# Fitting a minibinder to a MarR family regulator

An arginine projects from a long helix near the target's N-terminus, between a hydrophobic stretch and a more polar one. The target is a DNA-binding MarR family transcriptional regulator from Actinomycetes, and the binder is a 78-residue miniprotein.

Target sequence: MTQWLDEDEMAAWLPLIRIVHALPQELDRKLREEVGIPHNYYGMLATLSSQPDRTLTMGDLARLTASSPSRLSHAITALEQRGWVARRQCGEDKRRQFVTLTDDGLAMLEEVAPSHVAHVRQLVFDRLTPEQVRQLAAIGSAIVGNAELGEA

Starting binder: SIEYTDAELREFFASLSSDELRDALSAAAEFFGVGDGVDRFDYSDESLQSILLHALVFMSPRQRRRLMAKVRERLARR

That arginine, target R18, initially pairs with binder D39 and lies against binder L25, Y43 and I51. On one side, binder F32, V34, F58 and M59 cover the target's hydrophobic stretch, which includes M10, A11, W13 and P15. On the other, the binder loop around F41 reaches target A22, E26 and R127.

All structures here are computed, and effects on binding are inferred from those models, not measured. Each step makes replacements in the incumbent, the best binder so far, and is compared with it.

## Step 1: F32L, S47N, F58I

Together, F32L, S47N and F58I are predicted to diminish binding sharply. No reliable complex emerges. The lost phenylalanines had covered target M10, A11, L5 and W13, so reduced hydrophobic coverage is one possible cause.

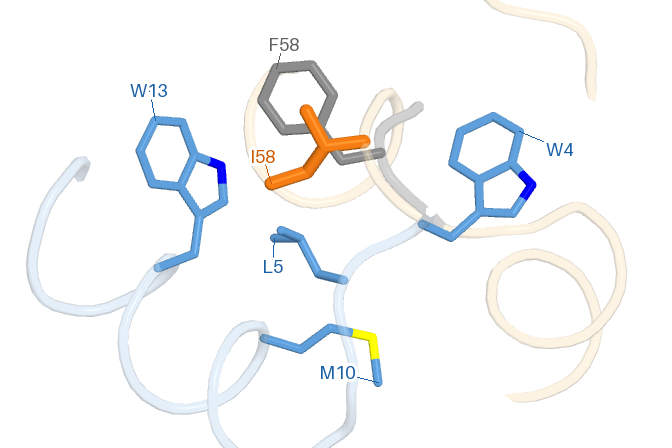
F58I near target L5 and W13, with the old side chain gray, the new one orange and target residues blue. These views use one predicted model apiece and draw its polar contacts as dashes; the discussion ignores those that don't recur across predictions.

## Step 2: V34A, S44T, A55L, R64Y

The predicted effect of V34A, S44T, A55L and R64Y is negative. Binder L55 settles against target M10 and L14, but the shorter A34 gives up target A11 and P15, and binder Q63 loses its hydrogen bond to target E7. These losses may outweigh the gain.

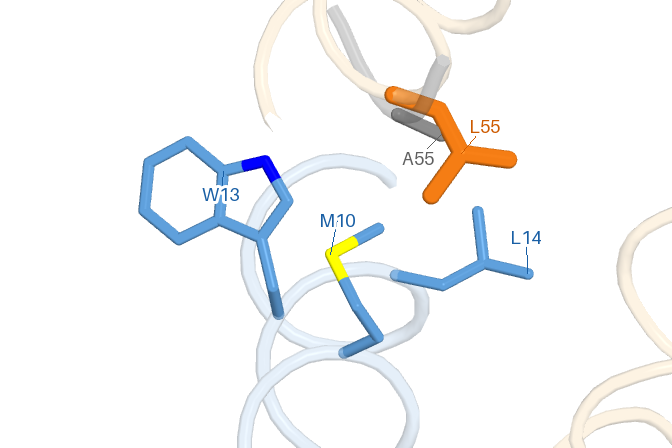
A55L beside target M10, W13 and L14.

## Step 3: S47D, A55L, F58Y

Combining S47D, A55L and F58Y is predicted to diminish binding. Binder Y58 keeps the phenylalanine's contacts, while D47 hydrogen-bonds to target Q25 but no longer to H21. Binder L55 again reaches target M10 and L14, and binder V34 slips off target P15.

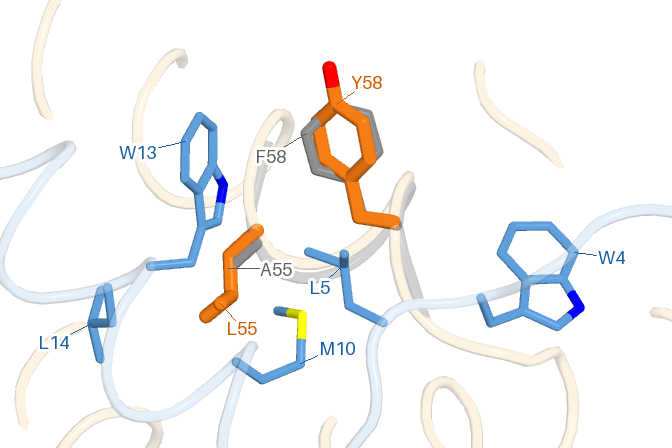
F58Y and A55L near target L5, M10, W13 and L14.

## Step 4: L25I, F32W, H54L

For L25I, F32W and H54L, the predicted effect is strongly negative. The binder cannot be placed with confidence. Tryptophan may be too bulky where binder F32 met target M10 and A11, although the other replacements could be responsible.

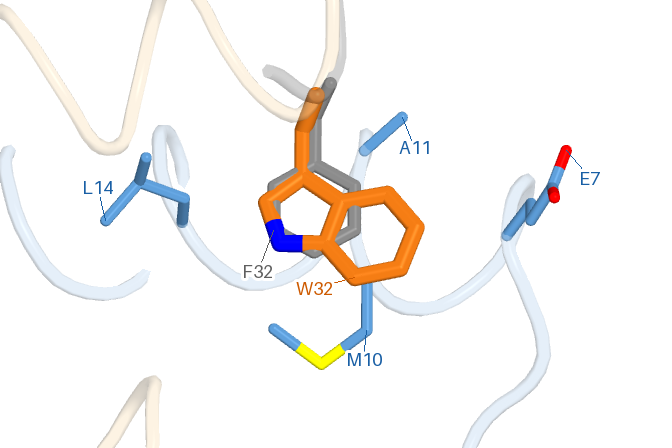
F32W beside target E7, M10, A11 and L14.

## Step 5: D39A, R40K, D42F, F58I

The set D39A, R40K, D42F and F58I is predicted to diminish binding greatly. No dependable pose remains. Alanine cannot make binder D39's salt bridge to target R18, and lysine lacks the guanidinium of binder R40, which hydrogen-bonded to the target L123 backbone.

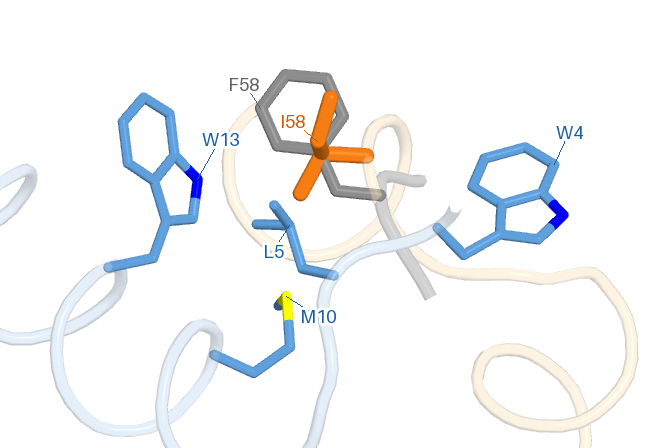
F58I beside target W4, L5, M10 and W13.

## Step 6: F32A, R40K, F41R

With F32A, R40K and F41R, the predicted effect is heavily negative. The binding geometry becomes uncertain, perhaps because aromatic cover disappears both over target M10 and A11 and over target A22 and E26.

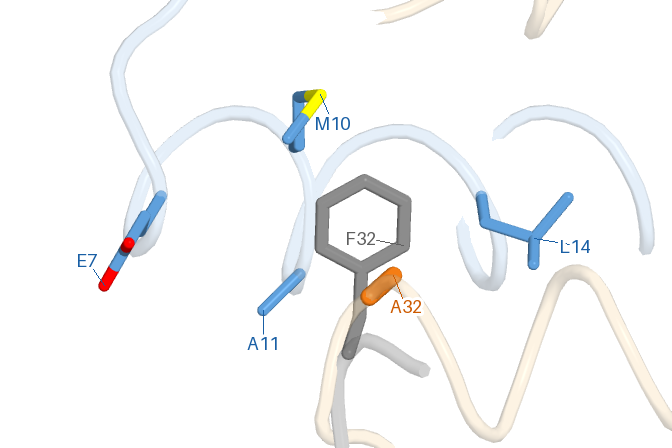
F32A near target M10, A11 and L14.

## Step 7: D39E, S44N, A55S

Introducing D39E, S44N and A55S is predicted to diminish binding. Binder positions 44 and 55 still only graze the target. Binder E39 keeps the negative charge but loses the salt bridge to target R18, the likeliest cost in this setting.

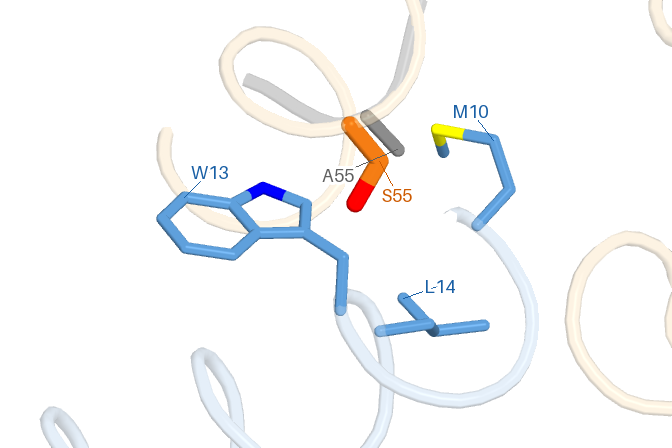
A55S beside target M10, W13 and L14.

## Step 8: A29M, V34A, D39P, S60E

A29M, V34A, D39P and S60E have a strongly negative predicted effect. The model finds no convincing arrangement. Proline removes the acid facing target R18 and constrains the binder loop, while alanine offers target A11 and P15 less surface.

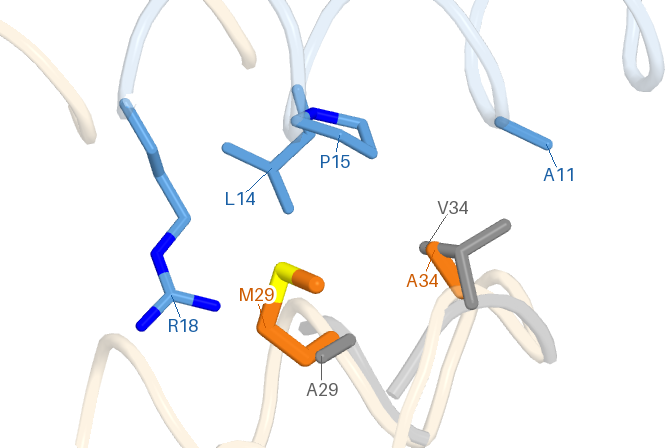
V34A and A29M near target A11, L14, P15 and R18.

## Step 9: F58I, M59R, R66E

Making F58I, M59R and R66E is predicted to diminish binding severely. The pose is unresolved. Binder position 59 becomes charged where it touched target M10, and position 66 becomes acidic where it paired with target E7. Every design with F58I has lost its pose, though the replacement is never tested alone.

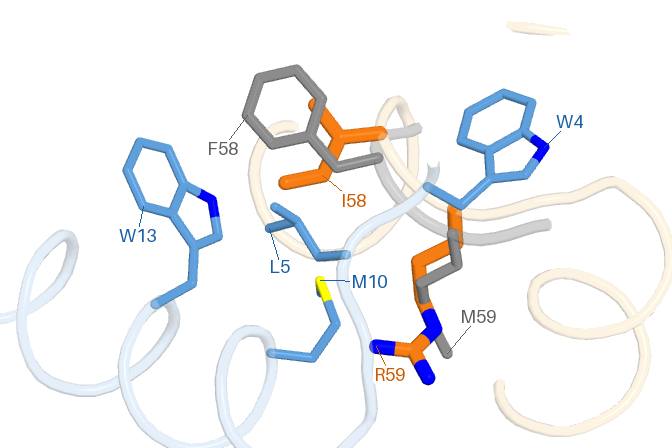
F58I and M59R near target L5, M10 and W13.

## Step 10: A28L, F41W, A55Y, F58L

The predicted effect of A28L, F41W, A55Y and F58L is roughly neutral. Binder W41 extends to target L23, and binder Y55 lies against target M10, W13 and L14, hydrogen-bonding to the M10 backbone. Perhaps offsetting this, binder L58 loses the backbone bond to target L5, and binder Y43 and S47 leave target H21. The starting design remains the incumbent.

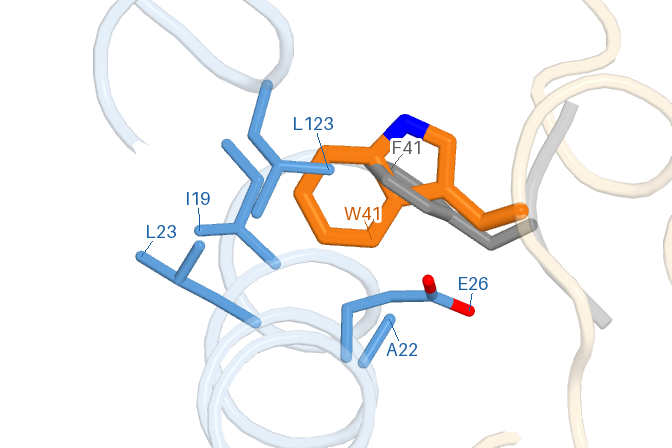
F41W beside target A22, L23 and E26.

## Step 11: S50N, I51E, Q63K

S50N, I51E and Q63K are predicted to diminish binding markedly. No trustworthy complex forms. Binder I51 had rested against target R18 and H21, and a carboxylate may be costly to bury there, even beside an arginine.

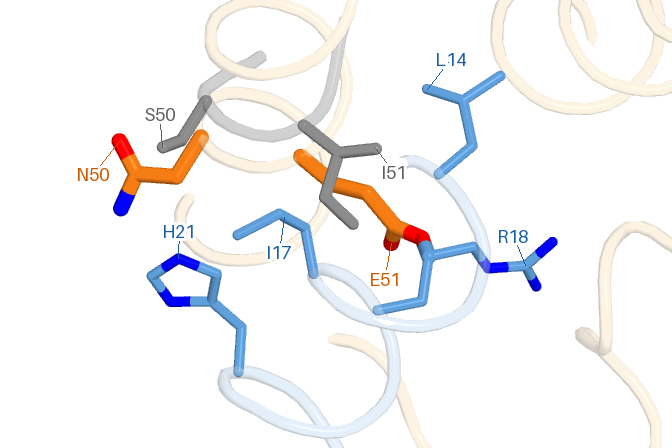
I51E and S50N near target I17, R18 and H21.

## Step 12: F32Y, H54E, F58P

F32Y, H54E and F58P are predicted to boost binding, and all carry forward. Binder Y32 still covers target M10 and A11. Binder P58 retains target L5 and W13, including the backbone bond to L5, so aromaticity appears dispensable there. Binder E54 hydrogen-bonds to target H21 and, through its backbone, to W13, plausibly compensating as binder S47 releases target H21 and Q25.

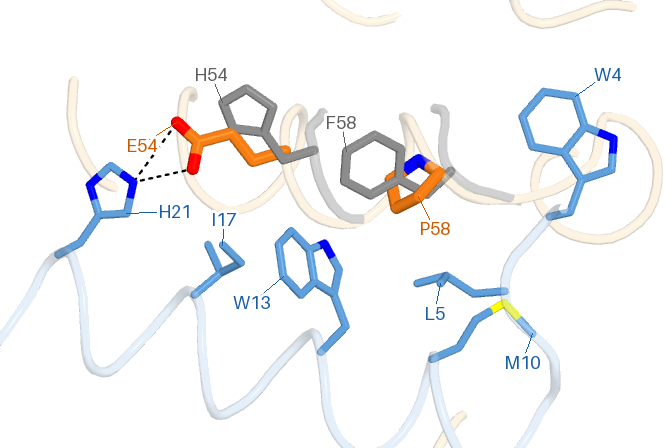
F58P and H54E near target L5, W13, I17 and H21.

## Step 13: A29E, R40W, V57I

The predicted effect of A29E, R40W and V57I is sharply negative. Binder E29 gains a salt bridge to target R18, but binder W40 loses the arginine's hydrogen bonds to the target Q122 and L123 backbone. Those bonds may matter more than relieving the repulsion from target R127.

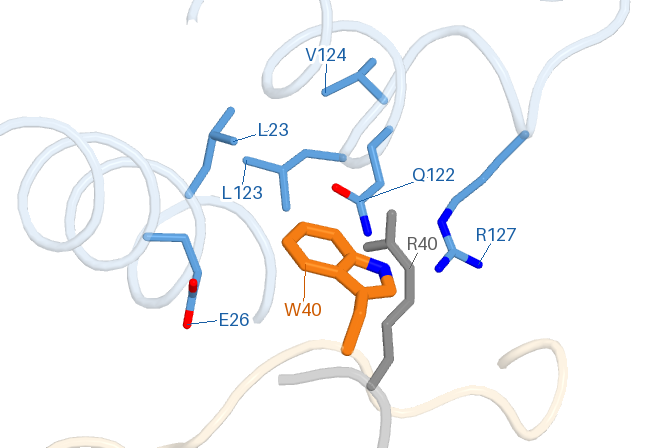
R40W beside target Q122, L123 and R127.

## Step 14: Y32S, G35F, D36S, E54F

Together, Y32S, G35F, D36S and E54F are predicted to diminish binding greatly. The binder has no well-defined placement. Serine offers little cover for target M10 and A11, and phenylalanine cannot reproduce binder E54's side-chain bond to target H21.

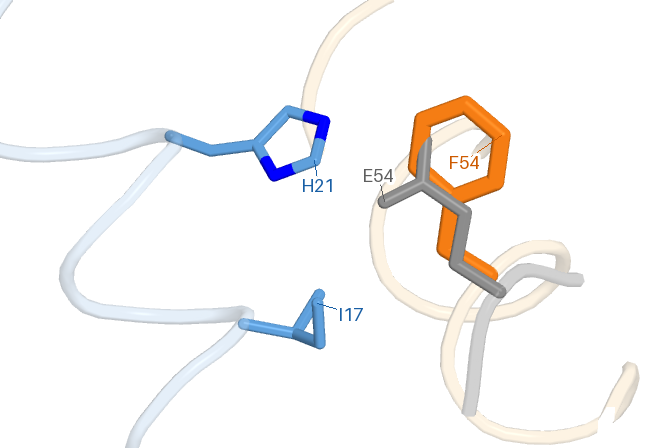
E54F beside target I17 and H21.

## Step 15: R40K, D42M, Y43V, R66E

For R40K, D42M, Y43V and R66E, the predicted effect is strongly negative. Binder K40 stays near target R127 but, like tryptophan, loses the bonds to the target backbone. Binder V43 falls short of target H21 and A22, and binder E66 forfeits the salt bridge to target E7. Any of these could contribute.

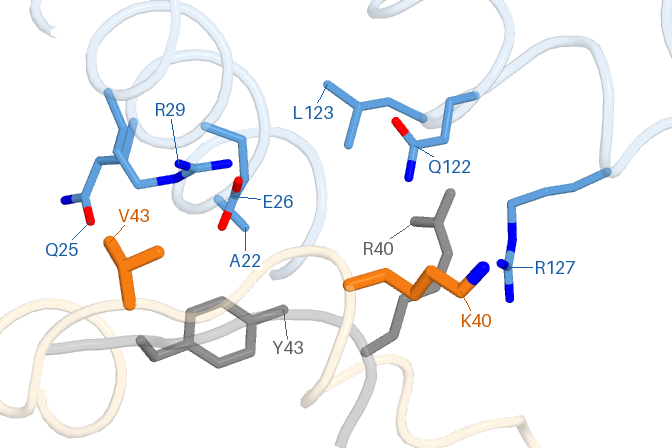
R40K and Y43V near target A22, Q25, L123 and R127.

## Step 16: A29D, S47R, S50D, L56F

The predicted effect of A29D, S47R, S50D and L56F is positive, giving a new incumbent. Binder D29 forms a salt bridge with target R18, and the long binder R47 reaches target H21 and hydrogen-bonds to it. Binder Y32 also spreads onto target E7 and L14. Binder D50 and F56 contribute little or no direct contact.

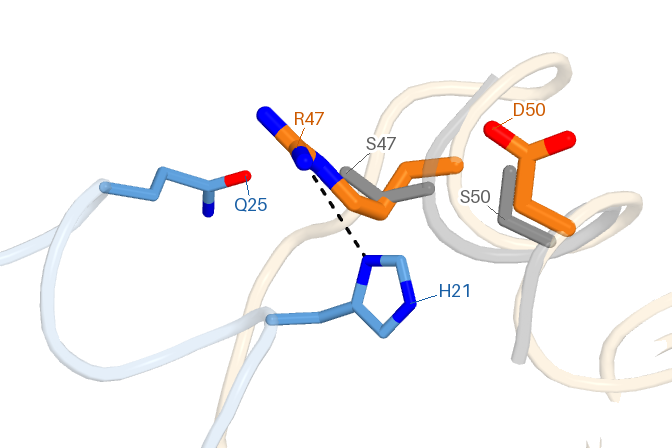
S47R and S50D near target H21 and Q25.

## Step 17: D29A, A55L, M59L

D29A, A55L and M59L are predicted to diminish binding substantially. Binder L59 still meets target M10 and binder L55 rests on target L14, but target R18 loses both the salt bridge from position 29 and its contact with binder I51. This supports, without isolating, a role for binder D29.

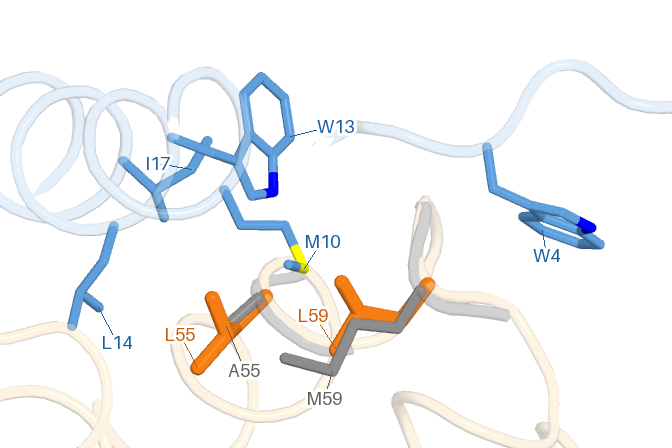
A55L and M59L near target M10, W13 and L14.

## Step 18: D39E, Y43F, R62E

Combining D39E, Y43F and R62E is predicted to boost binding, and all are retained. Binder Y43 had come to rest only on target A22, whereas F43 spans target R18, H21, A22 and Q25, suggesting that the ring seats better without its hydroxyl. Unlike in step 7, binder E39 holds the salt bridge to target R18. Binder E62 makes no lasting contact.

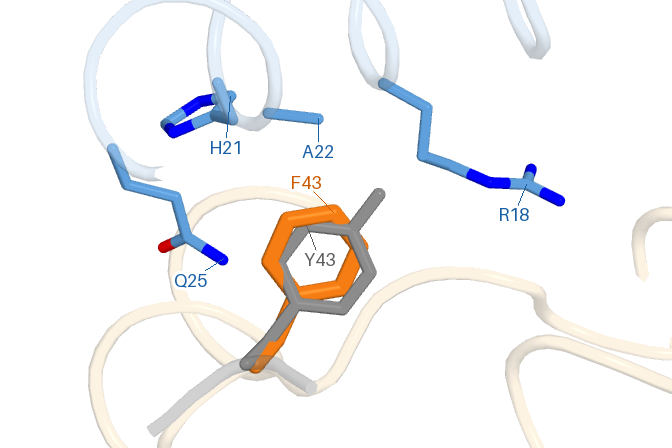
Y43F beside target R18, H21, A22 and Q25.

## Step 19: E39L, F43Y, D50N, P58L

With E39L, F43Y, D50N and P58L, the predicted effect is strongly negative. Binder L58 preserves the proline's contacts, but L39 cannot pair with target R18. Binder Y43 hydrogen-bonds to the target R18 backbone while withdrawing from H21 and Q25, apparently a poor trade.

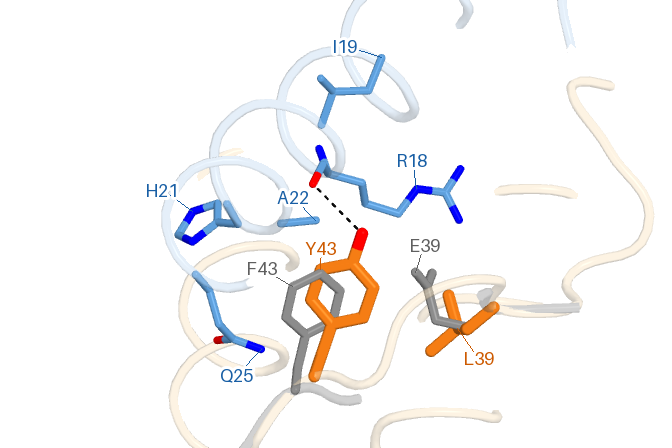
F43Y and E39L near target R18, H21, A22 and Q25.

## What the target wants from a binder

The best design comes from step 18 and accumulates the replacements of steps 12, 16 and 18. Its modelled interface is confident, and it is predicted to bind far better than the start.

Final binder: SIEYTDAELREFFASLSSDELRDALSAADEFYGVGDGVERFDFSDERLQDILLEAFVPMSPEQRRRLMAKVRERLARR

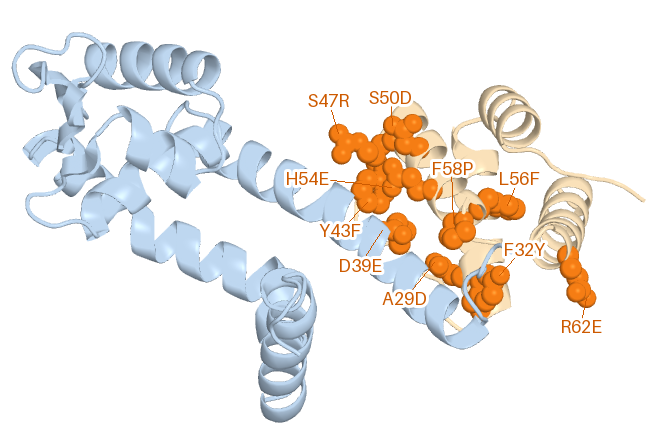
The final complex, with the target pale blue, the binder pale orange and side chains that differ from the start as orange spheres.

Because replacements came in groups, individual preferences remain inferences. The predictions favor surrounding target R18 with acids at binder positions 29 and 39 and with the nonpolar binder residues L25, F43 and I51. Target H21 is suited by binder E54 and R47, alongside the F43 ring.

Along the target's hydrophobic stretch from M10 to P15, the models favor tyrosine or phenylalanine at binder position 32, valine at 34 and methionine at 59. Binder position 58 should meet target L5 and W13 and keep the backbone bond to L5, as proline does. At the edges, binder R40 bonds to the target L123 backbone, an aromatic residue at 41 covers target A22 and E26, and binder R66 pairs with target E7.

The predictions argue against removing the acids around target R18, replacing binder R40, shrinking positions 32, 34 or 43, placing isoleucine at 58, or putting an acid at 51 or 66. Extra bulk at binder position 55 adds contacts but accompanies no predicted improvement.